# Reading a nanobody interface on YgiN, one replacement at a time

## How the starting design sits

The target is the quinol monooxygenase YgiN from Thermoactinomycetaceae, possibly one domain of it. The binder is a nanobody, numbered here straight along its chain rather than by an antibody scheme. Every structure and every verdict below is computed, not measured: a structure prediction model proposes the complex, and its view of the interface decides how each mutant fares.

Target sequence: MNTHFGMYVKFTSHKGKRDLLVKELLTAAKNLQSIEGCLLYIINSSSSDENTVWVTEVWESPEAHKASLLLEESKAAIERAKNLIISVESIELSTIGGKGL

Starting binder sequence: QVQLVESGGGLVQPGGSLRLSCAASGSTSNILSVGWYRQAPGEQRESVASMFGNFPIDYADSVKGRFTISRDNAKNTVALQMNSLKPEDTAVYYCHAEKSVDEKLVHYWGQGTQVTVSS

Co-folded model of the target and the binder:
């Protein structure tokens, strides 16, 4: 019936910095536990590329995602992450459903 | 090194429109964010619009609904469409980019382009 706003986010870290990036992302995930508009926030290290982290995100709406990014805590976390990464890419999705939702 | 060159500024009447463009050259791979800032006489430089990856665009409250940022990655350009311009939009508009180099966030700025909205 209702779809949700999904994202696959690919981070490419500087060499040797992936574990630090994962630590920052896990902190962000912990802070999102109290945010009802965030339905899923899963951090994955790539099994084949030592510098890649994927994040699987599901939000109730694009507006919920945007609101989370405007929080000062989120802005500060993004600024810290910028020093650890070479690039960020994302794919927007309409999340239809599945196990875990 | 990233070089940013703005274009499209000028003189416009209130209610009019302008489209600013910023061309990036040099070491443009792995730019993390791009955006526009502005500085009016006697004021501090302020963020107008910024893009980080494909994340939702962060617009200043004063321009929401009137300004639209867009990016053409194939041409390494970012544009700012400014509609319904007001005298308070008068400022020098700067293209801005951020890139992580040697674990430091490096900021790049254009020379600026003047936008004047005269009544």
């Amino acid at each position: 019936m209702n779809t949700h706003f999904g994202m696959y986010v690919k981070f490419t870290s500087h060499k040797g910095k992936r574990d630090l990036l994962v630590k920052e992302l896990l902190t962000a995930a912990k802070n999102l536990q109290s945010i009802e508009g965030c339905l899923l926030y899963i951090i994955n290290s790539s099994s084949s590329d030592e510098n890649t982290v994927w994040v699987t995100e599901v939000w109730e709406s694009p507006e919920a995602h945007k609101a989370s990014l405007l929080l000062e805590e989120s802005k500060a976390a993004i600024e810290r992450a910028k020093n650890l990464i070479i690039s960020v890419e994302s794919i927007e999705l309409s999340t239809i459903g599945g196990k875990g939702l | 090194q990233v070089q940013l060159v703005e274009s499209g500024g000028g003189l416009v009447q209130p209610g009019g429109s302008l489209r600013l463009s910023c061309a990036a050259s040099g070491s443009t791979s792995n730019i993390l964010s791009v955006g526009w800032y502005r500085q009016a006489p006697g004021e501090q430089r302020e963020s107008v619009a910024s893009m980080f990856g494909n994340f939702p665009i962060d617009y200043a409250d004063s321009v929401k609904g009137r300004f639209t940022i867009s990016r053409d990655n194939a041409k390494n350009t970012v544009a700012l469409q400014m509609n319904s311009l007001k005298p308070e939009d008068t400022a020098v508009y700067y293209c801005h980019a951020e890139k992580s180099v040697d674990e430091k966030l490096v900021h790049y700025w254009g020379q600026g382009t003047q936008v004047t909205v005269s009544s």

The modelled site combines target helix residues (among them Lys17, His65, Leu69, Lys75, Ile78 and Lys82), a strand running from Ile86 to Ser90, and loop residues such as His14 and Ile85. It is partly greasy and rich in lysine.

All three binder loops take part. In CDR1, Asn30 and Leu32 lie against the target's Ile85 to Ser87 stretch, and Leu32 also reaches Lys82. In CDR2, Phe52 covers Ile78, Lys82 and Val88, while Phe55 sits on Met7, Val9 and Ser90. In CDR3, Glu98 pairs with Lys82 but lies near the like-charged Glu79, Glu103 pairs with Lys17, Ser100 hydrogen-bonds to His14, and Leu105 rests on Lys82.

Each mutant below changes the working design, meaning the best design so far.

## The CDR2 rim and the CDR3 tip

Binder Asp58, at the end of CDR2, makes only slight contact with target Leu70. Does replacing Asp58 to Asn bring about stronger binding than that of the starting design?

Prediction: Yes, much stronger binding is expected, and Asn58 enters the working design. The new side chain hydrogen-bonds to target Lys75 and lies against it. A neutral polar group probably suits this spot, though charge alone would have favored Asp beside a lysine, so the contacts explain the gain only in part.

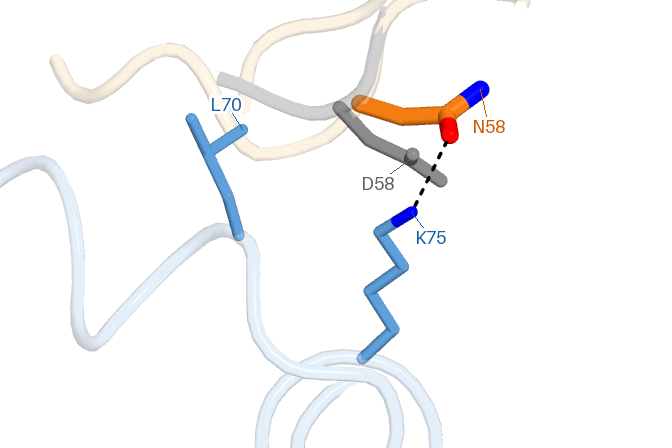
Asp58 to Asn, with the old side chain in gray, the new one in orange and target residues Leu70 and Lys75 in blue; the old binder is laid onto the new pose. In every panel, a dashed line is a polar contact in that particular model; only those that persist from model to model count as bonds in the text.

Ser100, in CDR3, hydrogen-bonds to target His14. I would be grateful to learn whether the Ser100 to Asp mutant is expected to keep, gain or lose binding to the target.

Prediction: Likely to lose binding, so the working design stays as it was. Asp100 keeps the hydrogen bond to His14 and also rests against that ring, while Phe52 gives up its contact with target Phe11. These contacts don't clearly account for the loss.

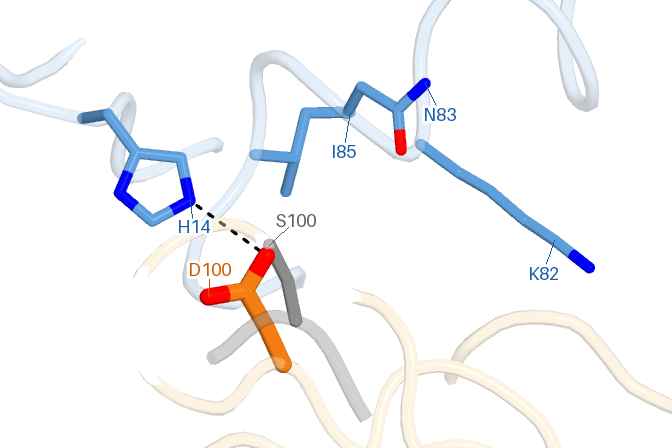
Ser100 to Asp, drawn with target residues His14, Lys82, Asn83 and Ile85.

Phe55, in CDR2, now covers target Met7, His65, Leu69 and Ser90. Rate the replacement Phe55 to Ile as positive, negative, or null for affinity.

Prediction: Null, most likely; the working design is kept. Ile55 holds on to Met7 and Ser90 only. Nearby, Asn58 loses its contacts with Lys75, while Asn54 gains hydrogen bonds to Ser90. A smaller greasy side chain may be enough here, with the neighboring gains and losses roughly cancelling.

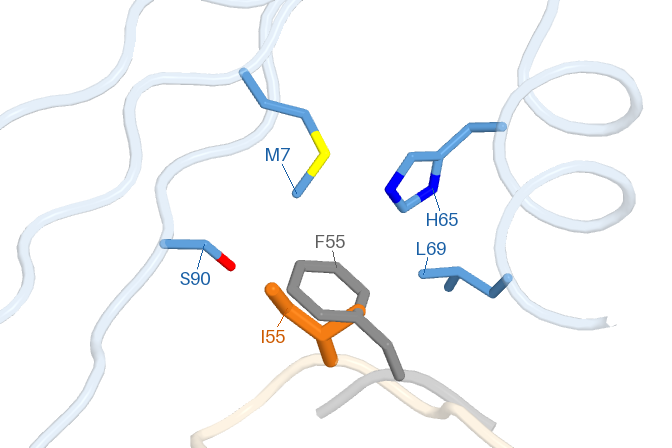
Phe55 to Ile, drawn with target residues Met7, His65, Leu69 and Ser90.

## CDR1 and the middle of CDR2

Leu32, in CDR1, touches target Lys82, Ile85 and Ser87. Does Leu32 to Ile bring about stronger binding than that of the working design?

Prediction: No; computed binding matches the working design, which goes forward unchanged. Ile32 touches only Lys82, but Ser100 picks up packing against His14 and Asn83. The two side chains are alike in size and greasiness, which probably explains the tie.

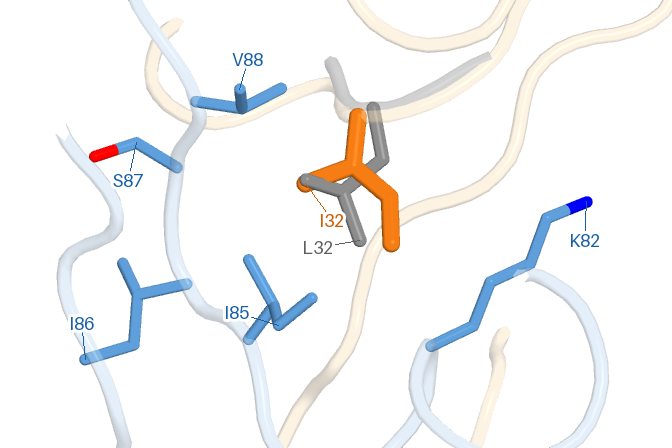
Leu32 to Ile, drawn with target residues Lys82, Ile85, Ile86, Ser87 and Val88.

Pro56, in CDR2, only grazes target Leu69 and Leu70. I would like to learn whether the Pro56 to Phe mutant is expected to keep, gain or lose binding.

Prediction: Likely to lose binding, so Pro56 stays. Phe56 reaches Leu69, Ser74, Lys75 and Ile78, a real increase in contact. Meanwhile Phe52 lets go of Phe11 and Val88, and Phe55 lets go of Met7. The bulky ring may be gaining its own contacts at its neighbors' expense.

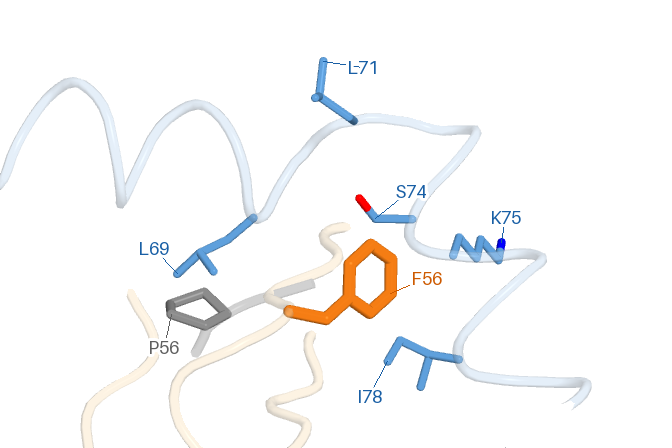
Pro56 to Phe, drawn with target residues Leu69, Leu71, Ser74, Lys75 and Ile78, the old binder laid onto the new pose.

Gly53, also in CDR2, has no side chain to offer and just brushes target Val88. Rate Gly53 to Tyr as positive, negative, or null for affinity.

Prediction: Positive, most likely, and Tyr53 joins Asn58 in the working design. Tyr53 lies across Val88, Glu89 and Ser90, and its side chain hydrogen-bonds to the backbone of Ser90. An aromatic ring with a polar end plausibly suits this strand, where Gly left the surface almost unused.

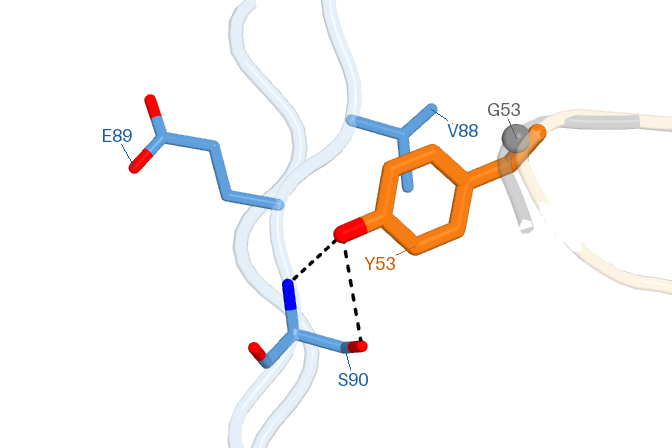
Gly53 to Tyr, drawn with target residues Val88, Glu89 and Ser90.

## CDR1 beside Lys82, and Pro56 again

Ser33, in CDR1, hydrogen-bonds to target Lys82. Does Ser33 to Gly bring about stronger binding than that of the working design?

Prediction: No, binding weakens greatly, and Ser33 is kept. The model doesn't settle on a placement it trusts for this mutant, so new contacts can't be read. Gly has no side chain with which to replace the hydrogen bond, which may be part of the reason.

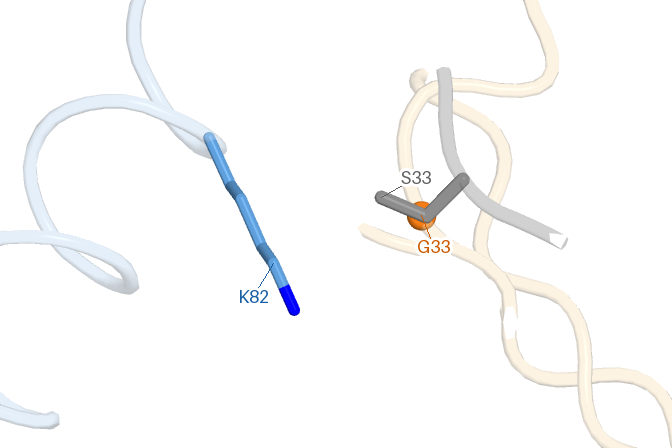
Ser33 to Gly, drawn with target residue Lys82.

In the present working design, Leu32 rests on target Ile85. How is the Leu32 to Phe mutant expected to fare: will it keep, gain or lose binding?

Prediction: Likely to lose binding, by a large margin; Leu32 remains. Phe32 sits on Lys82 instead of Ile85. Tyr53 shifts toward Ile85, Ile86 and Ser87 and leaves Glu89, and Ser33 loses its hydrogen bond to Lys82. The larger ring probably disturbs the residues around it.

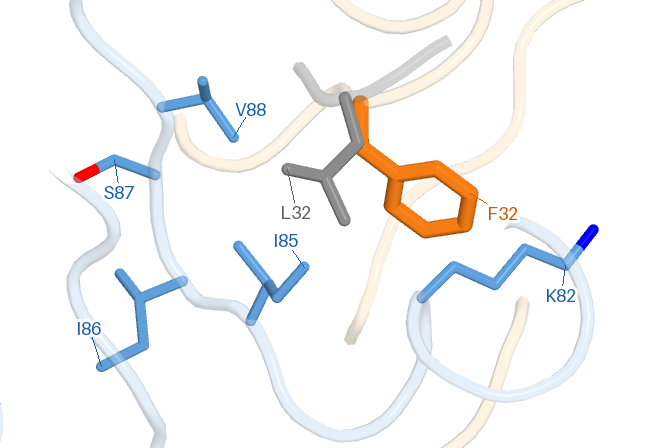
Leu32 to Phe, drawn with target residues Lys82, Ile85, Ile86, Ser87 and Val88.

Pro56 still barely meets Leu69 and Leu70. Rate Pro56 to Met, a long and flexible replacement, as positive, negative, or null for affinity.

Prediction: Negative, most likely, and strongly so; the working design keeps Pro56. Met56 reaches the same four target residues as Phe56 did: Leu69, Ser74, Lys75 and Ile78. Leu32 loses Ile85, and Tyr53 loses its packing on Ser90. Again, added bulk at position 56 seems to cost more than its contacts return.

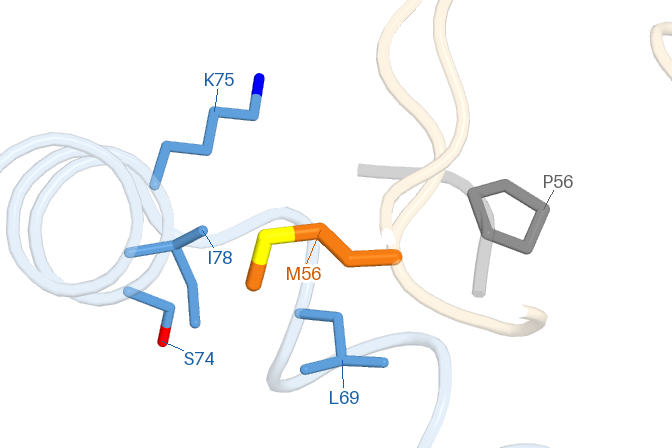
Pro56 to Met, drawn with target residues Leu69, Ser74, Lys75 and Ile78.

## The CDR3 arm and the CDR1 contact

Glu103, in CDR3, lies against target His14 and Lys17, forms a salt bridge with Lys17, and hydrogen-bonds through its own backbone to Asn83. Does Glu103 to Tyr bring about stronger binding than that of the working design?

Prediction: No; binding is expected to match, and Glu103 is retained. Tyr103 still covers His14 and Lys17, and its side chain hydrogen-bonds to the backbone of Lys15. Ring contact and the new hydrogen bond may make up for the lost charge pairing.

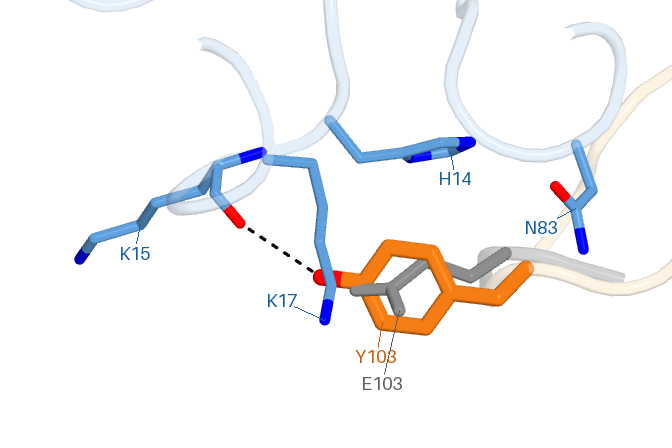
Glu103 to Tyr, drawn with target residues His14, Lys15, Lys17 and Asn83.

Leu32 returns, still resting on Ile85. Is the Leu32 to Ser mutant expected to keep, gain or lose binding?

Prediction: Likely to lose binding, and heavily; Leu32 stays. Ser32 finds no lasting contact with the target. Tyr53 moves toward Ile85 to Ser87, giving up Glu89 and Ser90. A small polar side chain probably can't replace a greasy one beside Ile85.

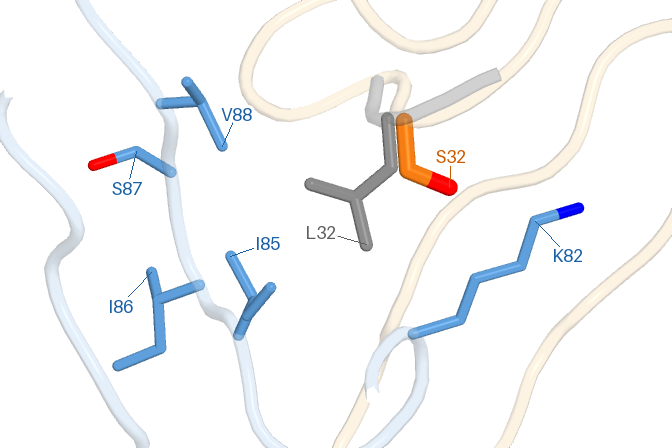
Leu32 to Ser, drawn with target residues Lys82, Ile85, Ile86, Ser87 and Val88.

## CDR2 over the helix, CDR3 by His14

Ile57, in CDR2, packs against target Ile78. Rate Ile57 to Leu as positive, negative, or null for affinity.

Prediction: Negative, most likely, so Ile57 is kept. Leu57 touches Ile78 and adds Leu69. The contact list looks no poorer, so it doesn't explain the loss.

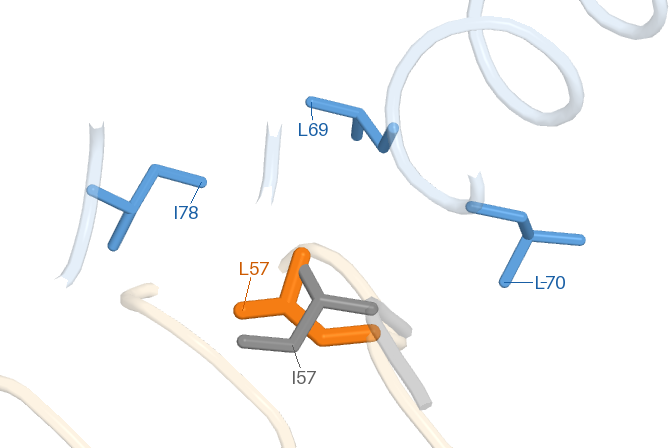
Ile57 to Leu, drawn with target residues Leu69, Leu70 and Ile78.

Ser100 now hydrogen-bonds to His14 and to the backbone of Asn83, and packs on both residues. Does Ser100 to Phe bring about stronger binding than that of the working design?

Prediction: No, binding weakens greatly, and Ser100 is kept. The model offers no placement firm enough to interpret. A large ring may simply be too big for the space a serine fills.

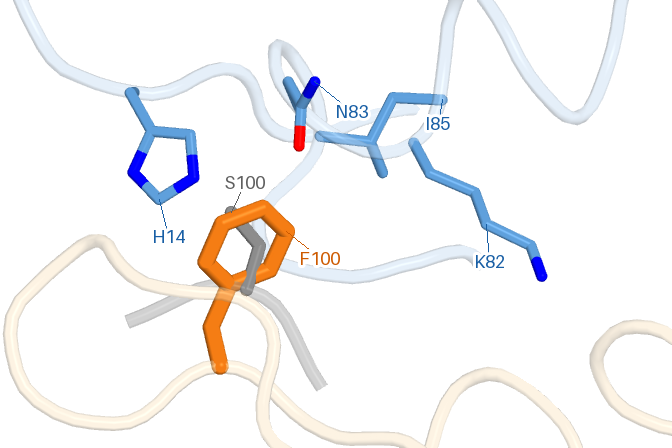
Ser100 to Phe, drawn with target residues His14, Lys82, Asn83 and Ile85.

Phe55 currently covers Met7, His65 and Leu69. Would the Phe55 to Leu mutant be expected to keep, gain or lose binding?

Prediction: Likely to lose binding; Phe55 stays. Leu55 keeps His65 and Leu69 but drops Met7, and the backbone hydrogen bond from Glu103 to Asn83 disappears. The reduced greasy contact may contribute.

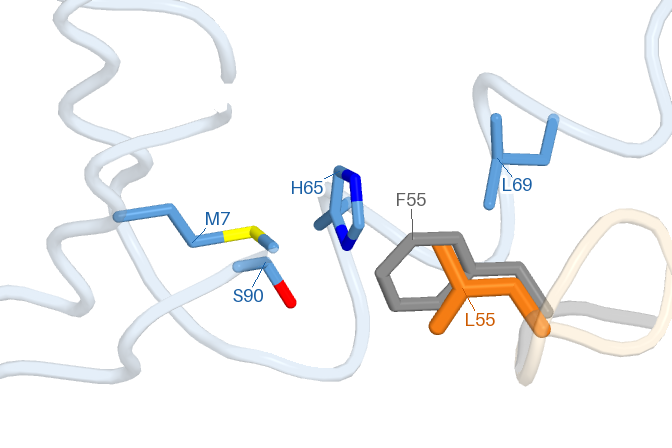
Phe55 to Leu, drawn with target residues Met7, His65, Leu69 and Ser90.

Ser100 has the same His14 and Asn83 contacts as before. Rate Ser100 to Pro as positive, negative, or null for affinity.

Prediction: Null, most likely, and the working design is unchanged. Pro100 loses those contacts and packs on Ile86 instead. Phe52 gains Ile85, while Glu103 loses Lys17 and Tyr53 loses its packing on Ser90. On paper more is lost than gained, so the contacts leave the tie unexplained.

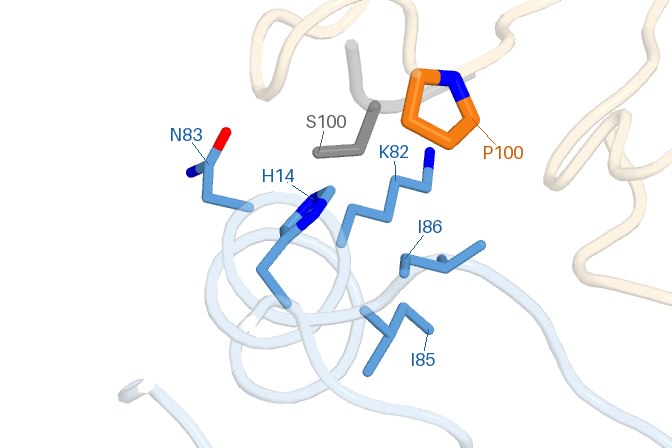
Ser100 to Pro, drawn with target residues His14, Lys82, Asn83, Ile85 and Ile86.

## Three neighbors of Lys82

Ser33 makes its hydrogen bond to Lys82. Does Ser33 to Pro bring about stronger binding than that of the working design?

Prediction: No, binding weakens, and Ser33 is kept. Pro33 hardly meets Lys82, and Ser100 loses its packing on Asn83, though Leu32 gains Val88. As with Gly, the replacement has no side-chain polar group to offer the lysine.

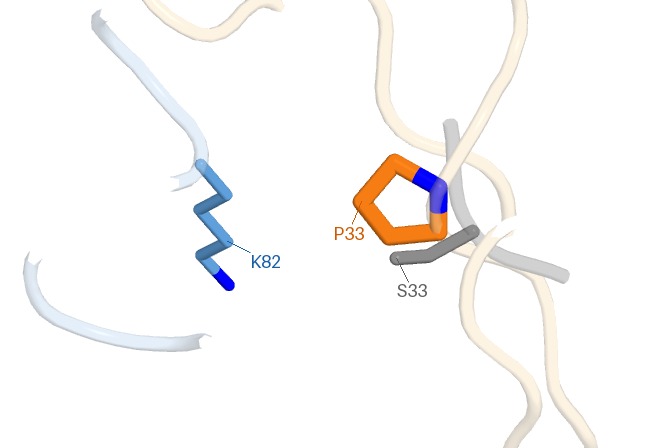
Ser33 to Pro, drawn with target residue Lys82.

Leu105, in CDR3, packs on Lys82. Is the Leu105 to Ser mutant expected to keep, gain or lose binding?

Prediction: Likely to lose binding; Leu105 remains. Ser105 hydrogen-bonds to Asn83 instead, but Ser33 loses its hydrogen bond to Lys82 and Phe52 its packing there. The new polar contact apparently doesn't repay the lost greasy one.

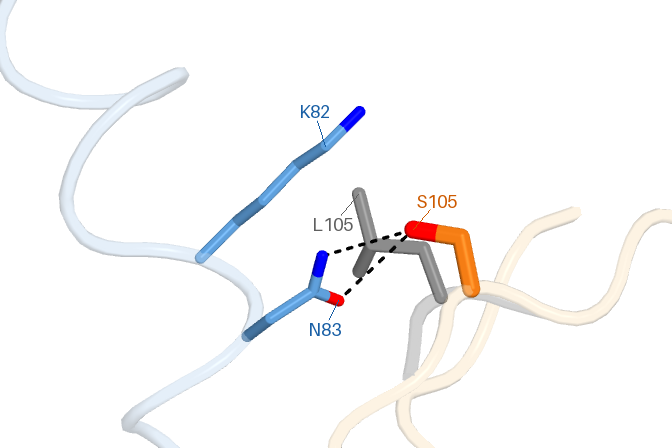
Leu105 to Ser, drawn with target residues Lys82 and Asn83.

Phe52, in CDR2, covers Ile78, Lys82 and Val88. Rate Phe52 to Leu as positive, negative, or null for affinity.

Prediction: Negative, most likely, so Phe52 stays. Leu52 keeps only Val88, and Ser33 again loses its hydrogen bond to Lys82. The smaller side chain probably covers too little.

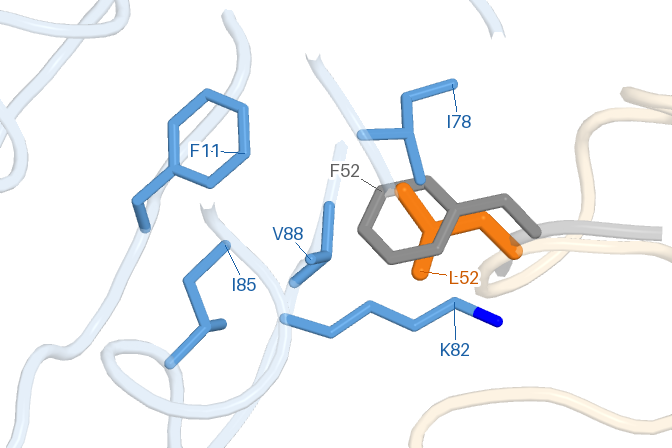
Phe52 to Leu, drawn with target residues Phe11, Ile78, Lys82, Ile85 and Val88.

## The final design

The overall best is the starting design with two replacements, Asp58 to Asn and Gly53 to Tyr. It is predicted to bind far better than the start, with moderate confidence in the modelled interface.

Final binder sequence: QVQLVESGGGLVQPGGSLRLSCAASGSTSNILSVGWYRQAPGEQRESVASMFYNFPINYADSVKGRFTISRDNAKNTVALQMNSLKPEDTAVYYCHAEKSVDEKLVHYWGQGTQVTVSS

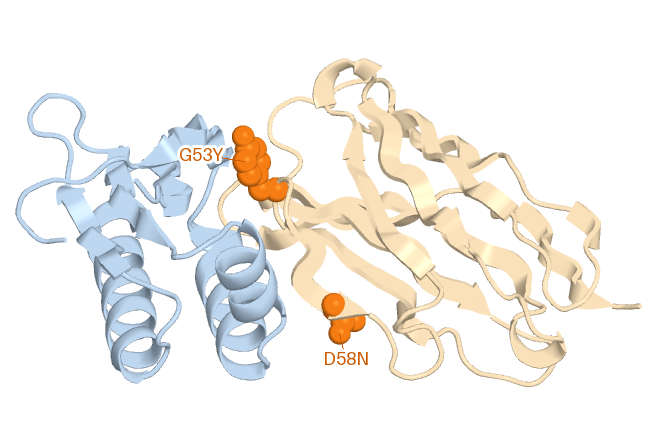
The whole final complex, target in pale blue and binder in pale orange, with the side chains that differ from the start as orange spheres.

## What this target wants from a binder

The predictions favor a greasy core with polar contacts around it. Phe52 should stay a large aromatic over Ile78, Lys82 and Val88. Position 55 needs a greasy side chain; Phe is the safest choice, since Ile tied before Tyr53 was present and Leu lost after. Position 32 favors a mid-sized greasy side chain, with Phe and Ser both strongly disfavored. Leu105 and Ile57 are also best left alone, although the reason at 57 is unclear.

Around that core, Tyr53 uses the Val88 to Ser90 strand, Asn58 meets Lys75, and Ser33 meets Lys82. The value of the Lys75 contact is less certain, because the Ile55 mutant lost it and still tied. Glu103 can give way to Tyr, so its charge seems useful but not essential. Position 100 accepts Ser or Pro, but not Asp or Phe.

The main thing to avoid is judging a replacement by its own new contacts. At position 56, both Phe and Met touch more of the target than Pro does, yet both are predicted to bind worse.